Side-chain edits in a nanobody against a Metakinetoplastina protein

The target was a double-stranded DNA-binding domain containing protein from Metakinetoplastina.

Target sequence: MSRVPISEEQAQQMLMKQQAQQDRVDAMNEQREGLLRAFVTAEGRERLKRIEQVKVERAQAVESYIIQSVRQGKLQPPVTDETVREILSQLASQGVEAKSSITFARKRMDDDW

Starting nanobody, numbered sequentially along the chain: EVQLVESGGGVVQPGGSLRLSCAASGFTFSSALMEWVRQAPGKGPEWVSSIFNLGPLKLYADSVKGRFTISRDNSKNTLYLQMNSLRPEDTALYYCARGKLSPYGDDGDDFDYSSQGTLVTVSS

Predicted complex (target, then binder):
Amino acid sequence: MSRVPISEEQAQQMLMKQQAQQDRVDAMNEQREGLLRAFVTAEGRERLKRIEQVKVERAQAVESYIIQSVRQGKLQPPVTDETVREILSQLASQGVEAKSSITFARKRMDDDW
Amino acid sequence: EVQLVESGGGVVQPGGSLRLSCAASGFTFSSALMEWVRQAPGKGPEWVSSIFNLGPLKLYADSVKGRFTISRDNSKNTLYLQMNSLRPEDTALYYCARGKLSPYGDDGDDFDYSSQGTLVTVSS
């Protein structure tokens, strides 16, 4: 420390910031998984996992929509596999139509994808 | 251009029924998330119901569950709201809208509406 205090201190600060950021990400992921276990049936979660392997962003969008909709009272647990499938269908349909007409209405999605 | 034209509003007694219609054009109706939104005098818009493009998934506000039924006829580009057991607090201007899934925590989906709405008055 006393021999190269600034360089060593800077390295320790960078490692601490990196670890704190990783810890925050891990906590958010654990919270998301806990909410999905509470809200979505096992079959619904299995569908989301299969989709995550191919299109992670679409799986995350569906998961976020489900979590928010349950919190708002729009969806009632348990969210079944059929409901997950229907949400996926709507999201896919928006993607196709959005390329020609949703640009103005999608500003928030563009910021986050 | 997206156009949405509502009809079917009117004056009914408490406990009565009405069926609202919304004729849509200017977009691919069969692919759209469709919604009903209402606005009572002096209040902000309130989401009422949504129906997904496939049709079986229907969502309702707690205040209307069990009394209102949303439906769609993609062959006629028409959205419907069957309102039963109407109450004075259901009095509002009703709009249909093209909704959008918002996965990132917005309170409501963005709405496309270009319409005047249809007035429903529930009064003794």
């Amino acid at each position: 420390m006393s021999r190269v205090p600034i360089s060593e201190e800077q390295a320790q600060q960078m490692l601490m910031k990196q670890q704190a950021q990783q810890d925050r990400v891990d906590a958010m992921n654990e919270q998301r998984e806990g909410l999905l276990r509470a809200f979505v049936t096992a079959e619904g979660r299995e569908r989301l996992k299969r989709i995550e392997q191919v299109k992670v962003e679409r799986a995350q969008a569906v998961e976020s929509y489900i979590i928010q909709s349950v919190r708002q009272g729009k969806l009632q647990p348990p969210v079944t596999d059929e409901t997950v499938r229907e949400i996926l269908s709507q999201l896919a349909s928006q993607g196709v139509e959005a390329k020609s007409s949703i640009t103005f209405a999608r500003k928030r999605m563009d910021d986050d994808w | 251009e997206v156009q949405l034209v509502e009809s079917g509003g009117g004056v009914v007694q408490p406990g009565g029924s009405l069926r609202l219609s919304c004729a849509a054009s200017g977009f691919t109706f069969s692919s759209a998330l469709m919604e009903w939104v209402r606005q009572a005098p002096g209040k902000g818009p309130e989401w009422v119901s949504s129906i997904f493009n496939l049709g079986p998934l229907k969502l309702y506000a707690d205040s209307v569950k069990g009394r209102f039924t949303i439906s769609r006829d993609n062959s006629k580009n028409t959205l419907y709201l069957q309102m039963n057991s109407l109450r004075p607090e259901d009095t509002a201007l009703y709009y249909c809208a093209r909704g959008k899934l918002s996965p990132y925590g917005d309170d409501g989906d963005d709405f496309d509406y270009s319409s005047q709405g249809t007035l429903v008055t529930v009064s003794s």

Every structure and binding outcome described here was computed rather than measured.

Introduced into the starting nanobody, which served as the first reference, leucine in place of Pro103 produced no net change in predicted binding. The proline had rested against Ala61 in a target helix, whereas the leucine only grazed it. The binder shifted, and its Lys65 lost a hydrogen bond to the backbone of target Gly73, at no evident cost. The reference kept its proline.

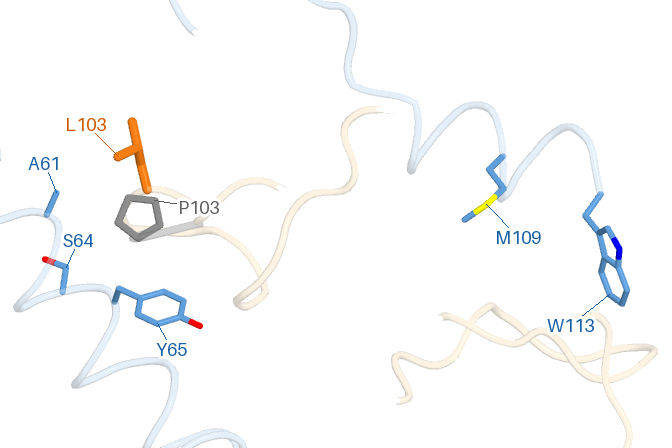
Leucine (orange) in place of Pro103 (gray), with target residues in blue, including Ala61, Ser64 and Tyr65. Only one of the repeated predictions is pictured each time, with dashes for its possible hydrogen bonds; the description keeps to bonds found in a majority of the models.

For binding to the target, serine in place of Leu54 was predicted to be beneficial. The leucine had lain against target Glu86 and Ser89, a polar patch of helix, and the serine instead formed a hydrogen bond to Glu86. A small hydroxyl group plausibly suited that carboxylate better than a hydrocarbon did. The binder also moved, gaining a salt bridge from its Glu35 to target Lys74 and losing the bond from its Lys65 to target Gly73, so the benefit may not have been wholly local. This mutant became the reference.

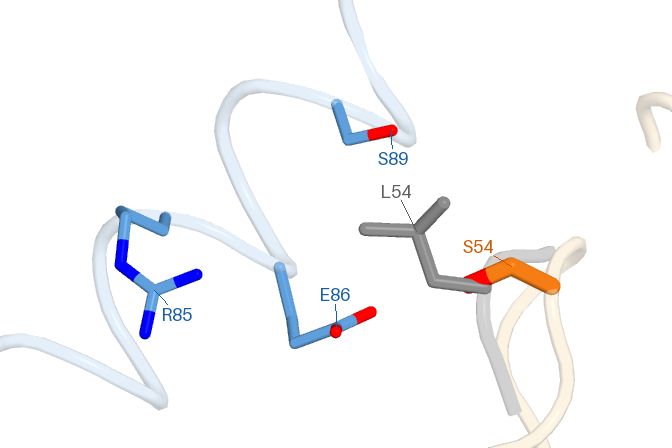
Serine in place of Leu54, beside target Arg85, Glu86 and Ser89.

Consider phenylalanine in place of Tyr104, which tended to leave modelled binding alone. Neither ring held a lasting contact with the target, so the tyrosine hydroxyl apparently had no partner there to lose. The edit was not kept.

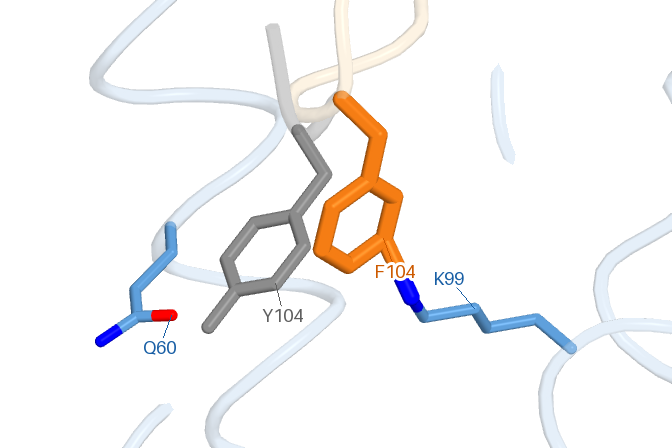
Phenylalanine in place of Tyr104, with target Gln60 and Lys99.

When arginine was tried in place of Pro56, binding to the target rose, according to the model. The proline had simply leaned on target Glu86. In a shifted pose, the arginine lay against the same residue and also formed a salt bridge with it. Arginine offers a long stem for packing and a positive tip for pairing with a carboxylate, which probably explained the gain. This mutant, carrying both Ser54 and Arg56, became the reference.

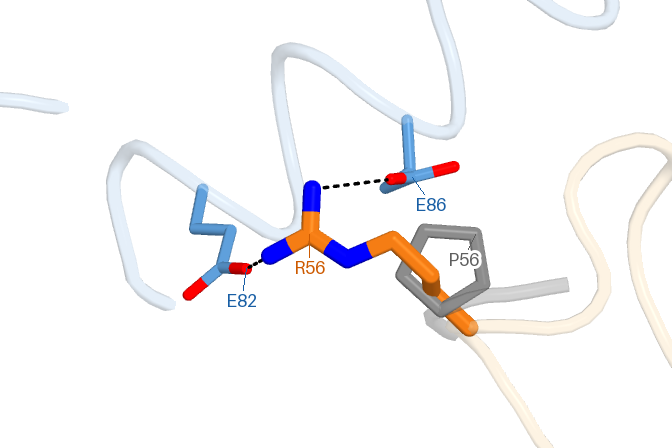
Arginine in place of Pro56, near target Glu82 and Glu86.

Carrying alanine in place of Asn53, the nanobody was predicted to bind no differently from the reference. The backbone hydrogen bond to target Gln90 survived, but the asparagine's packing against Gln90 and its hydrogen bond to target Ser93 disappeared. As the binder resettled, its Phe52 met target Glu86, its Leu101 met target Ile87, and its Asp62 formed a hydrogen bond to target Gln76. These gains may have offset the losses. Asn53 was retained.

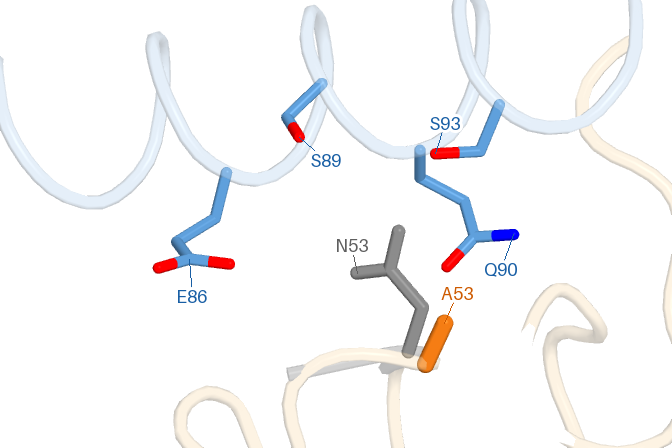
Alanine in place of Asn53, with target Glu86, Ser89, Gln90 and Ser93.

Introduced into the reference that now held Ser54 and Arg56, leucine in place of Pro103 again produced no net change in computed binding. This time the proline only brushed target Ala61, and the leucine, after a shift in pose, sat against it. Closer contact with Ala61 had thus made no evident difference whichever residue supplied it, and the proline stayed.

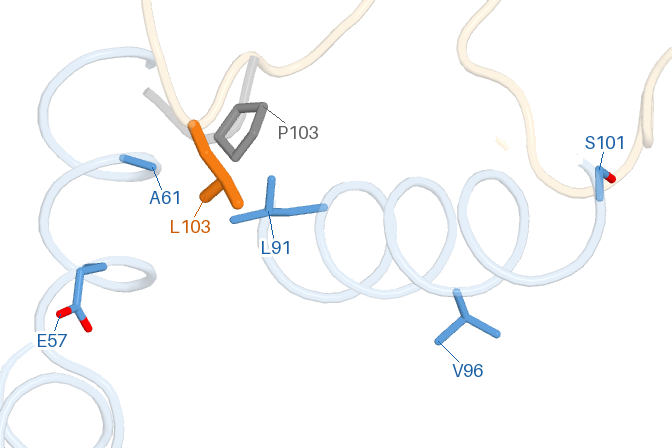
Leucine in place of Pro103, with target residues including Glu57, Ala61 and Leu91.

For predicted binding, threonine in place of Gly105 was neutral. The glycine had skimmed target Ser64 and Gln68, while the threonine found no stable partner as the binder moved. Those faint contacts seemed to contribute little, and the reference was unchanged.

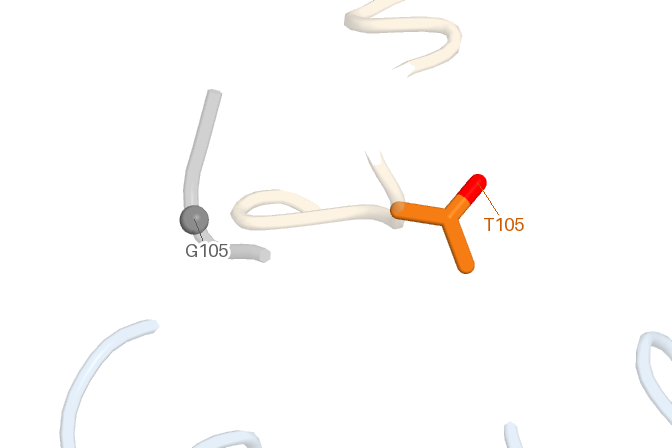
Threonine in place of Gly105, with the old binder laid onto the new pose and no target residue near enough to draw.

Consider next lysine in place of Gly105, which likewise tended to leave computed binding alone. The light touch on target Ser64 and Gln68 was lost again, and the lysine, despite its reach and charge, made no persistent contact of its own. Gly105 was kept.

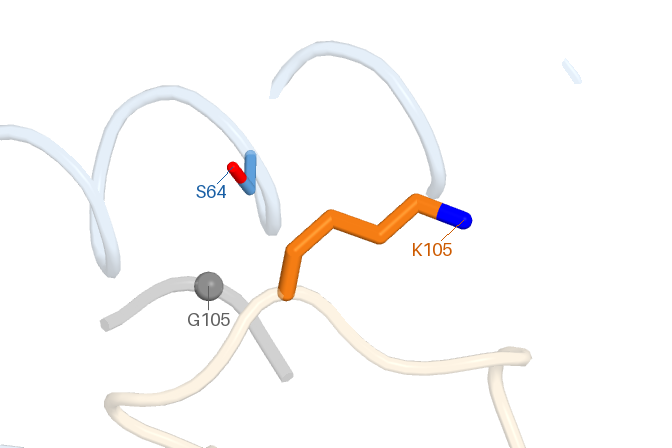
Lysine in place of Gly105, with target Ser64.

When aspartate was tried in place of Phe111, binding held steady in the model. The phenylalanine had made no lasting contact with the target. The pose changed, and the aspartate came just within reach of target Lys107 and Arg108. The charges were complementary, but no salt bridge formed, and so glancing an encounter was probably worth little. The edit was dropped.

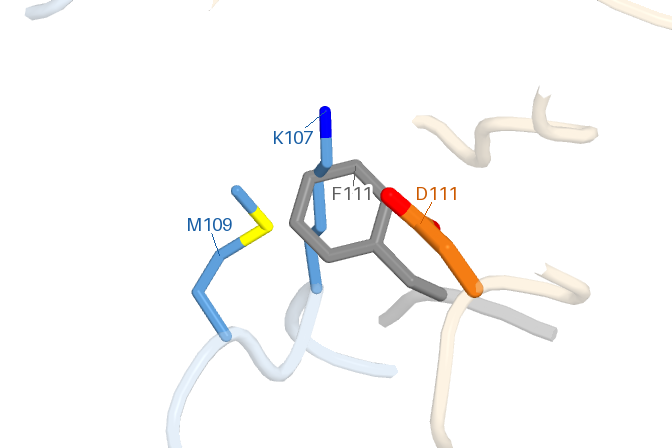
Aspartate in place of Phe111, with target Lys107 and Met109.

Carrying isoleucine in place of Leu101, the nanobody was predicted to be a stronger binder than the reference. The leucine had nestled among target Tyr65, Gln90 and Leu91, with a backbone hydrogen bond to target Gln94. The isoleucine preserved all of this in an adjusted pose and also pressed against Gln94. The two residues are hydrophobic isomers, but isoleucine branches closer to the backbone, so the gain likely came from a better match of shape to these helical residues. Ile101 joined Ser54 and Arg56 in the new reference.

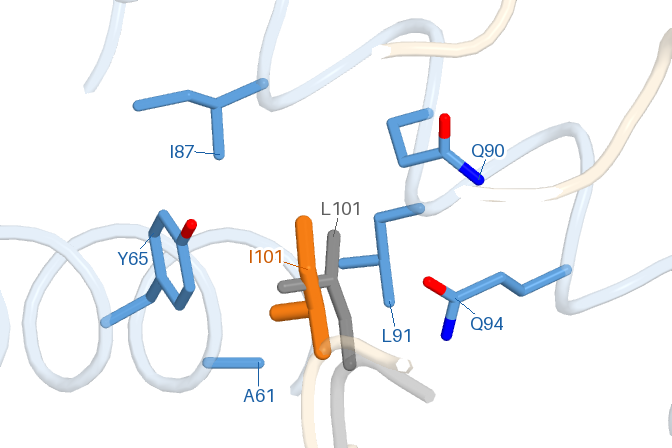
Isoleucine in place of Leu101, among target residues including Tyr65, Gln90, Leu91 and Gln94.

Introduced into this updated reference, phenylalanine in place of Tyr104 produced no net change in modelled binding. As before, neither residue engaged the target consistently, so the intervening edits had apparently given the hydroxyl no new role. The tyrosine remained.

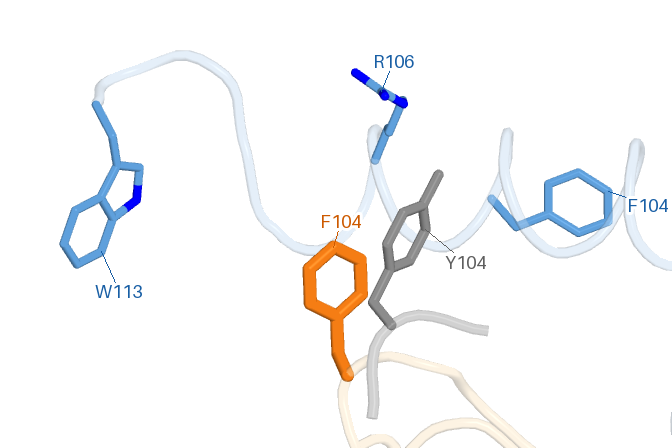
Phenylalanine in place of binder Tyr104, with the target's Phe104, Arg106 and Trp113.

For binding to the target, tryptophan in place of Tyr104 was computed to be neutral. Even this larger ring found no regular contact. Extra aromatic surface generally helps only when there is something to bury it against, and this position seemed to offer nothing of the kind. The mutant was set aside.

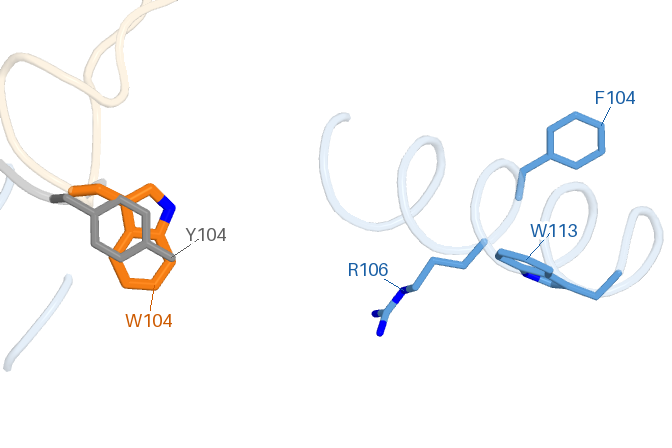
Tryptophan in place of binder Tyr104, with the target's Phe104, Arg106 and Trp113.

Consider asparagine in place of Leu57, which worsened predicted binding by a large margin. The leucine had covered target Thr83 and Glu86. The asparagine stayed against Glu86 and formed a hydrogen bond to it, but let go of Thr83. As the pose shifted, binder Arg56 also lost its packing against Glu86, although binder Phe52 gained contact there and binder Ser31 gained a backbone hydrogen bond to target Ser93. The likely lesson was that new hydrogen bonds, which must compete with water, could not replace the leucine's nonpolar packing. Leu57 stayed.

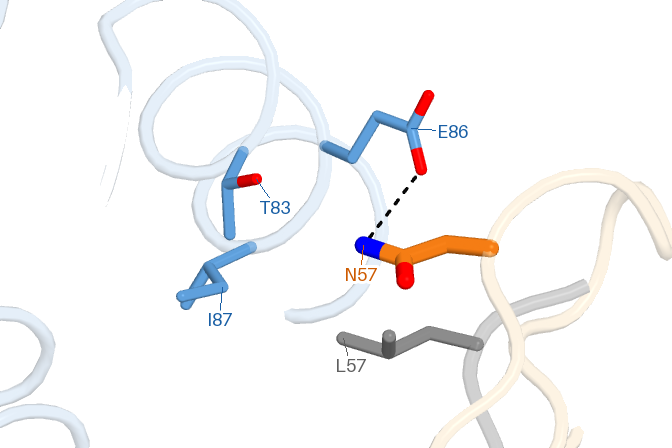
Asparagine in place of Leu57, beside target Thr83, Glu86 and Ile87.

When tyrosine was tried in place of Phe52, binding dropped sharply, according to the model. The phenylalanine had fitted against target Tyr65, Ile87 and Gln90. The tyrosine kept those neighbours and added a hydrogen bond to Tyr65, so the contacts alone did not explain the loss. The binder did move, and the hydroxyl may have crowded a snug site or been costly to remove from water. The reference kept Phe52.

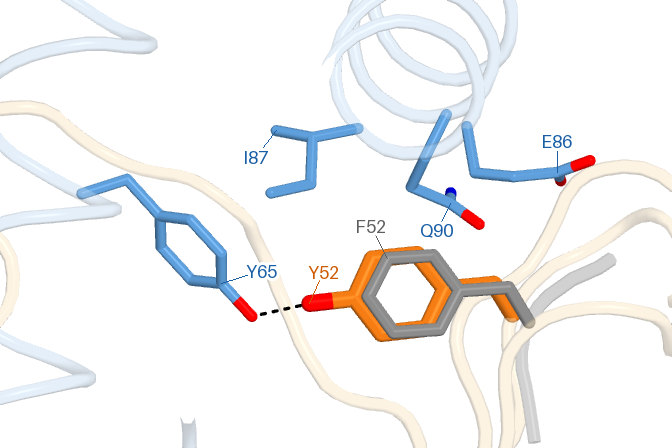
Tyrosine in place of Phe52, among target Tyr65, Glu86, Ile87 and Gln90.

Carrying glutamine in place of Lys100, the nanobody was expected to bind about as well as the reference. The lysine had made only glancing contact with target Gln94, and the glutamine grazed both Gln94 and target Ala98. The positive charge appeared to matter little at this fringe of the interface, and the edit was not carried forward.

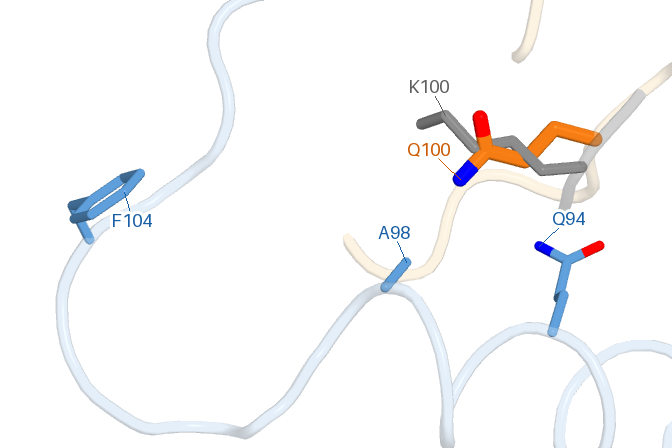
Glutamine in place of Lys100, with target Gln94, Ala98 and Phe104.

Introduced into the reference, proline in place of Arg56 produced a loss in predicted binding. This return to the starting residue removed the salt bridge to target Glu86 and reduced close packing to a faint touch. It mirrored the earlier result at this position and supported the inference that pairing with Glu86 still mattered with Ile101 present. Arg56 was retained.

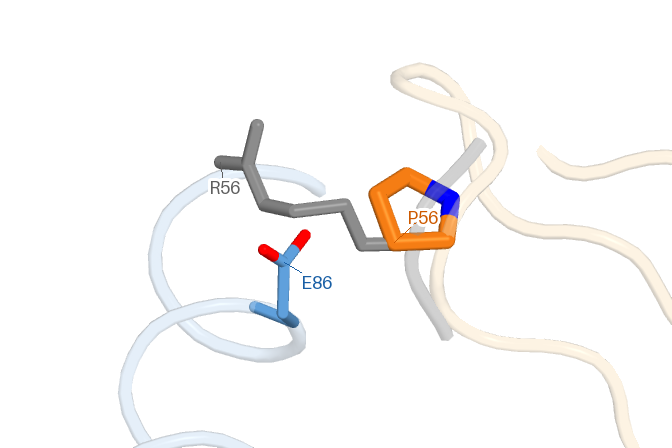
Proline in place of Arg56, beside target Glu86.

For modelled binding, tyrosine in place of Asp109 was neutral. The aspartate had lacked a stable target partner, whereas the tyrosine formed a hydrogen bond to Lys74 in a target loop. The pose shifted, bringing binder Ile101 against target Ile87 as well. Why these additions brought no benefit was not clear from the contacts, and the reference stood.

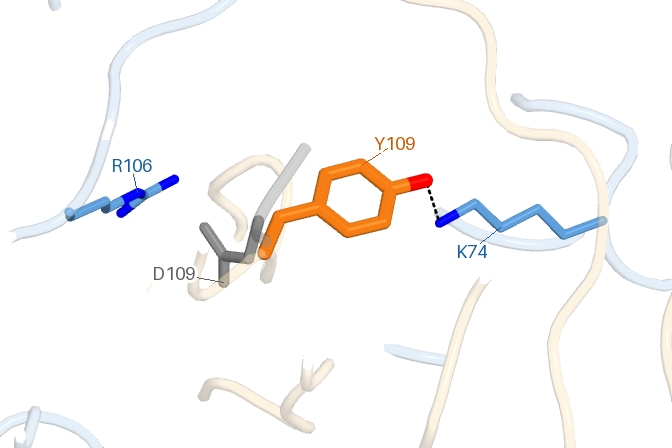
Tyrosine in place of Asp109, with target Lys74 and Arg106.

The best design overall carried serine in place of Leu54, arginine in place of Pro56 and isoleucine in place of Leu101. Its predicted binding was far better than that of the starting nanobody, and its interface was modelled with confidence.

Final sequence: EVQLVESGGGVVQPGGSLRLSCAASGFTFSSALMEWVRQAPGKGPEWVSSIFNSGRLKLYADSVKGRFTISRDNSKNTLYLQMNSLRPEDTALYYCARGKISPYGDDGDDFDYSSQGTLVTVSS

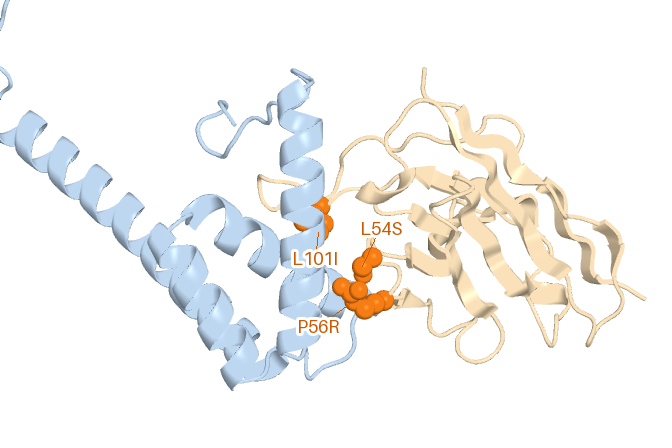
The whole final complex, with the target in pale blue, the binder in pale orange and the side chains that differ from the start as orange spheres.

The predictions favored a binder that set well-fitting nonpolar side chains against the target's helices. They preferred phenylalanine at binder position 52, against target Tyr65, Ile87 and Gln90; leucine at 57, over target Thr83 and Glu86; and isoleucine at 101, among target Tyr65, Gln90, Leu91 and Gln94. Alongside these they favored polar partners for target Glu86, namely a small hydrogen-bonding serine at binder position 54 and a positively charged arginine at 56. Binder Ser31, Leu33 and Asn53 also engaged target Gln90, while binder Trp47 and Leu59 met the target loop at Lys74 and Leu75. Of these supporting positions only 53 was varied, and it tolerated alanine.

The choices to avoid, by the same predictions, were tyrosine at binder position 52 and asparagine at 57 above all, and also leucine at 54 and proline at 56. The edits tried at 100, 103, 104, 105, 109 and 111 made little difference. An added hydrogen bond was no guarantee of better predicted binding, and the favored designs paired with target Glu86 while leaving the nonpolar packing of binder Phe52 and Leu57 intact.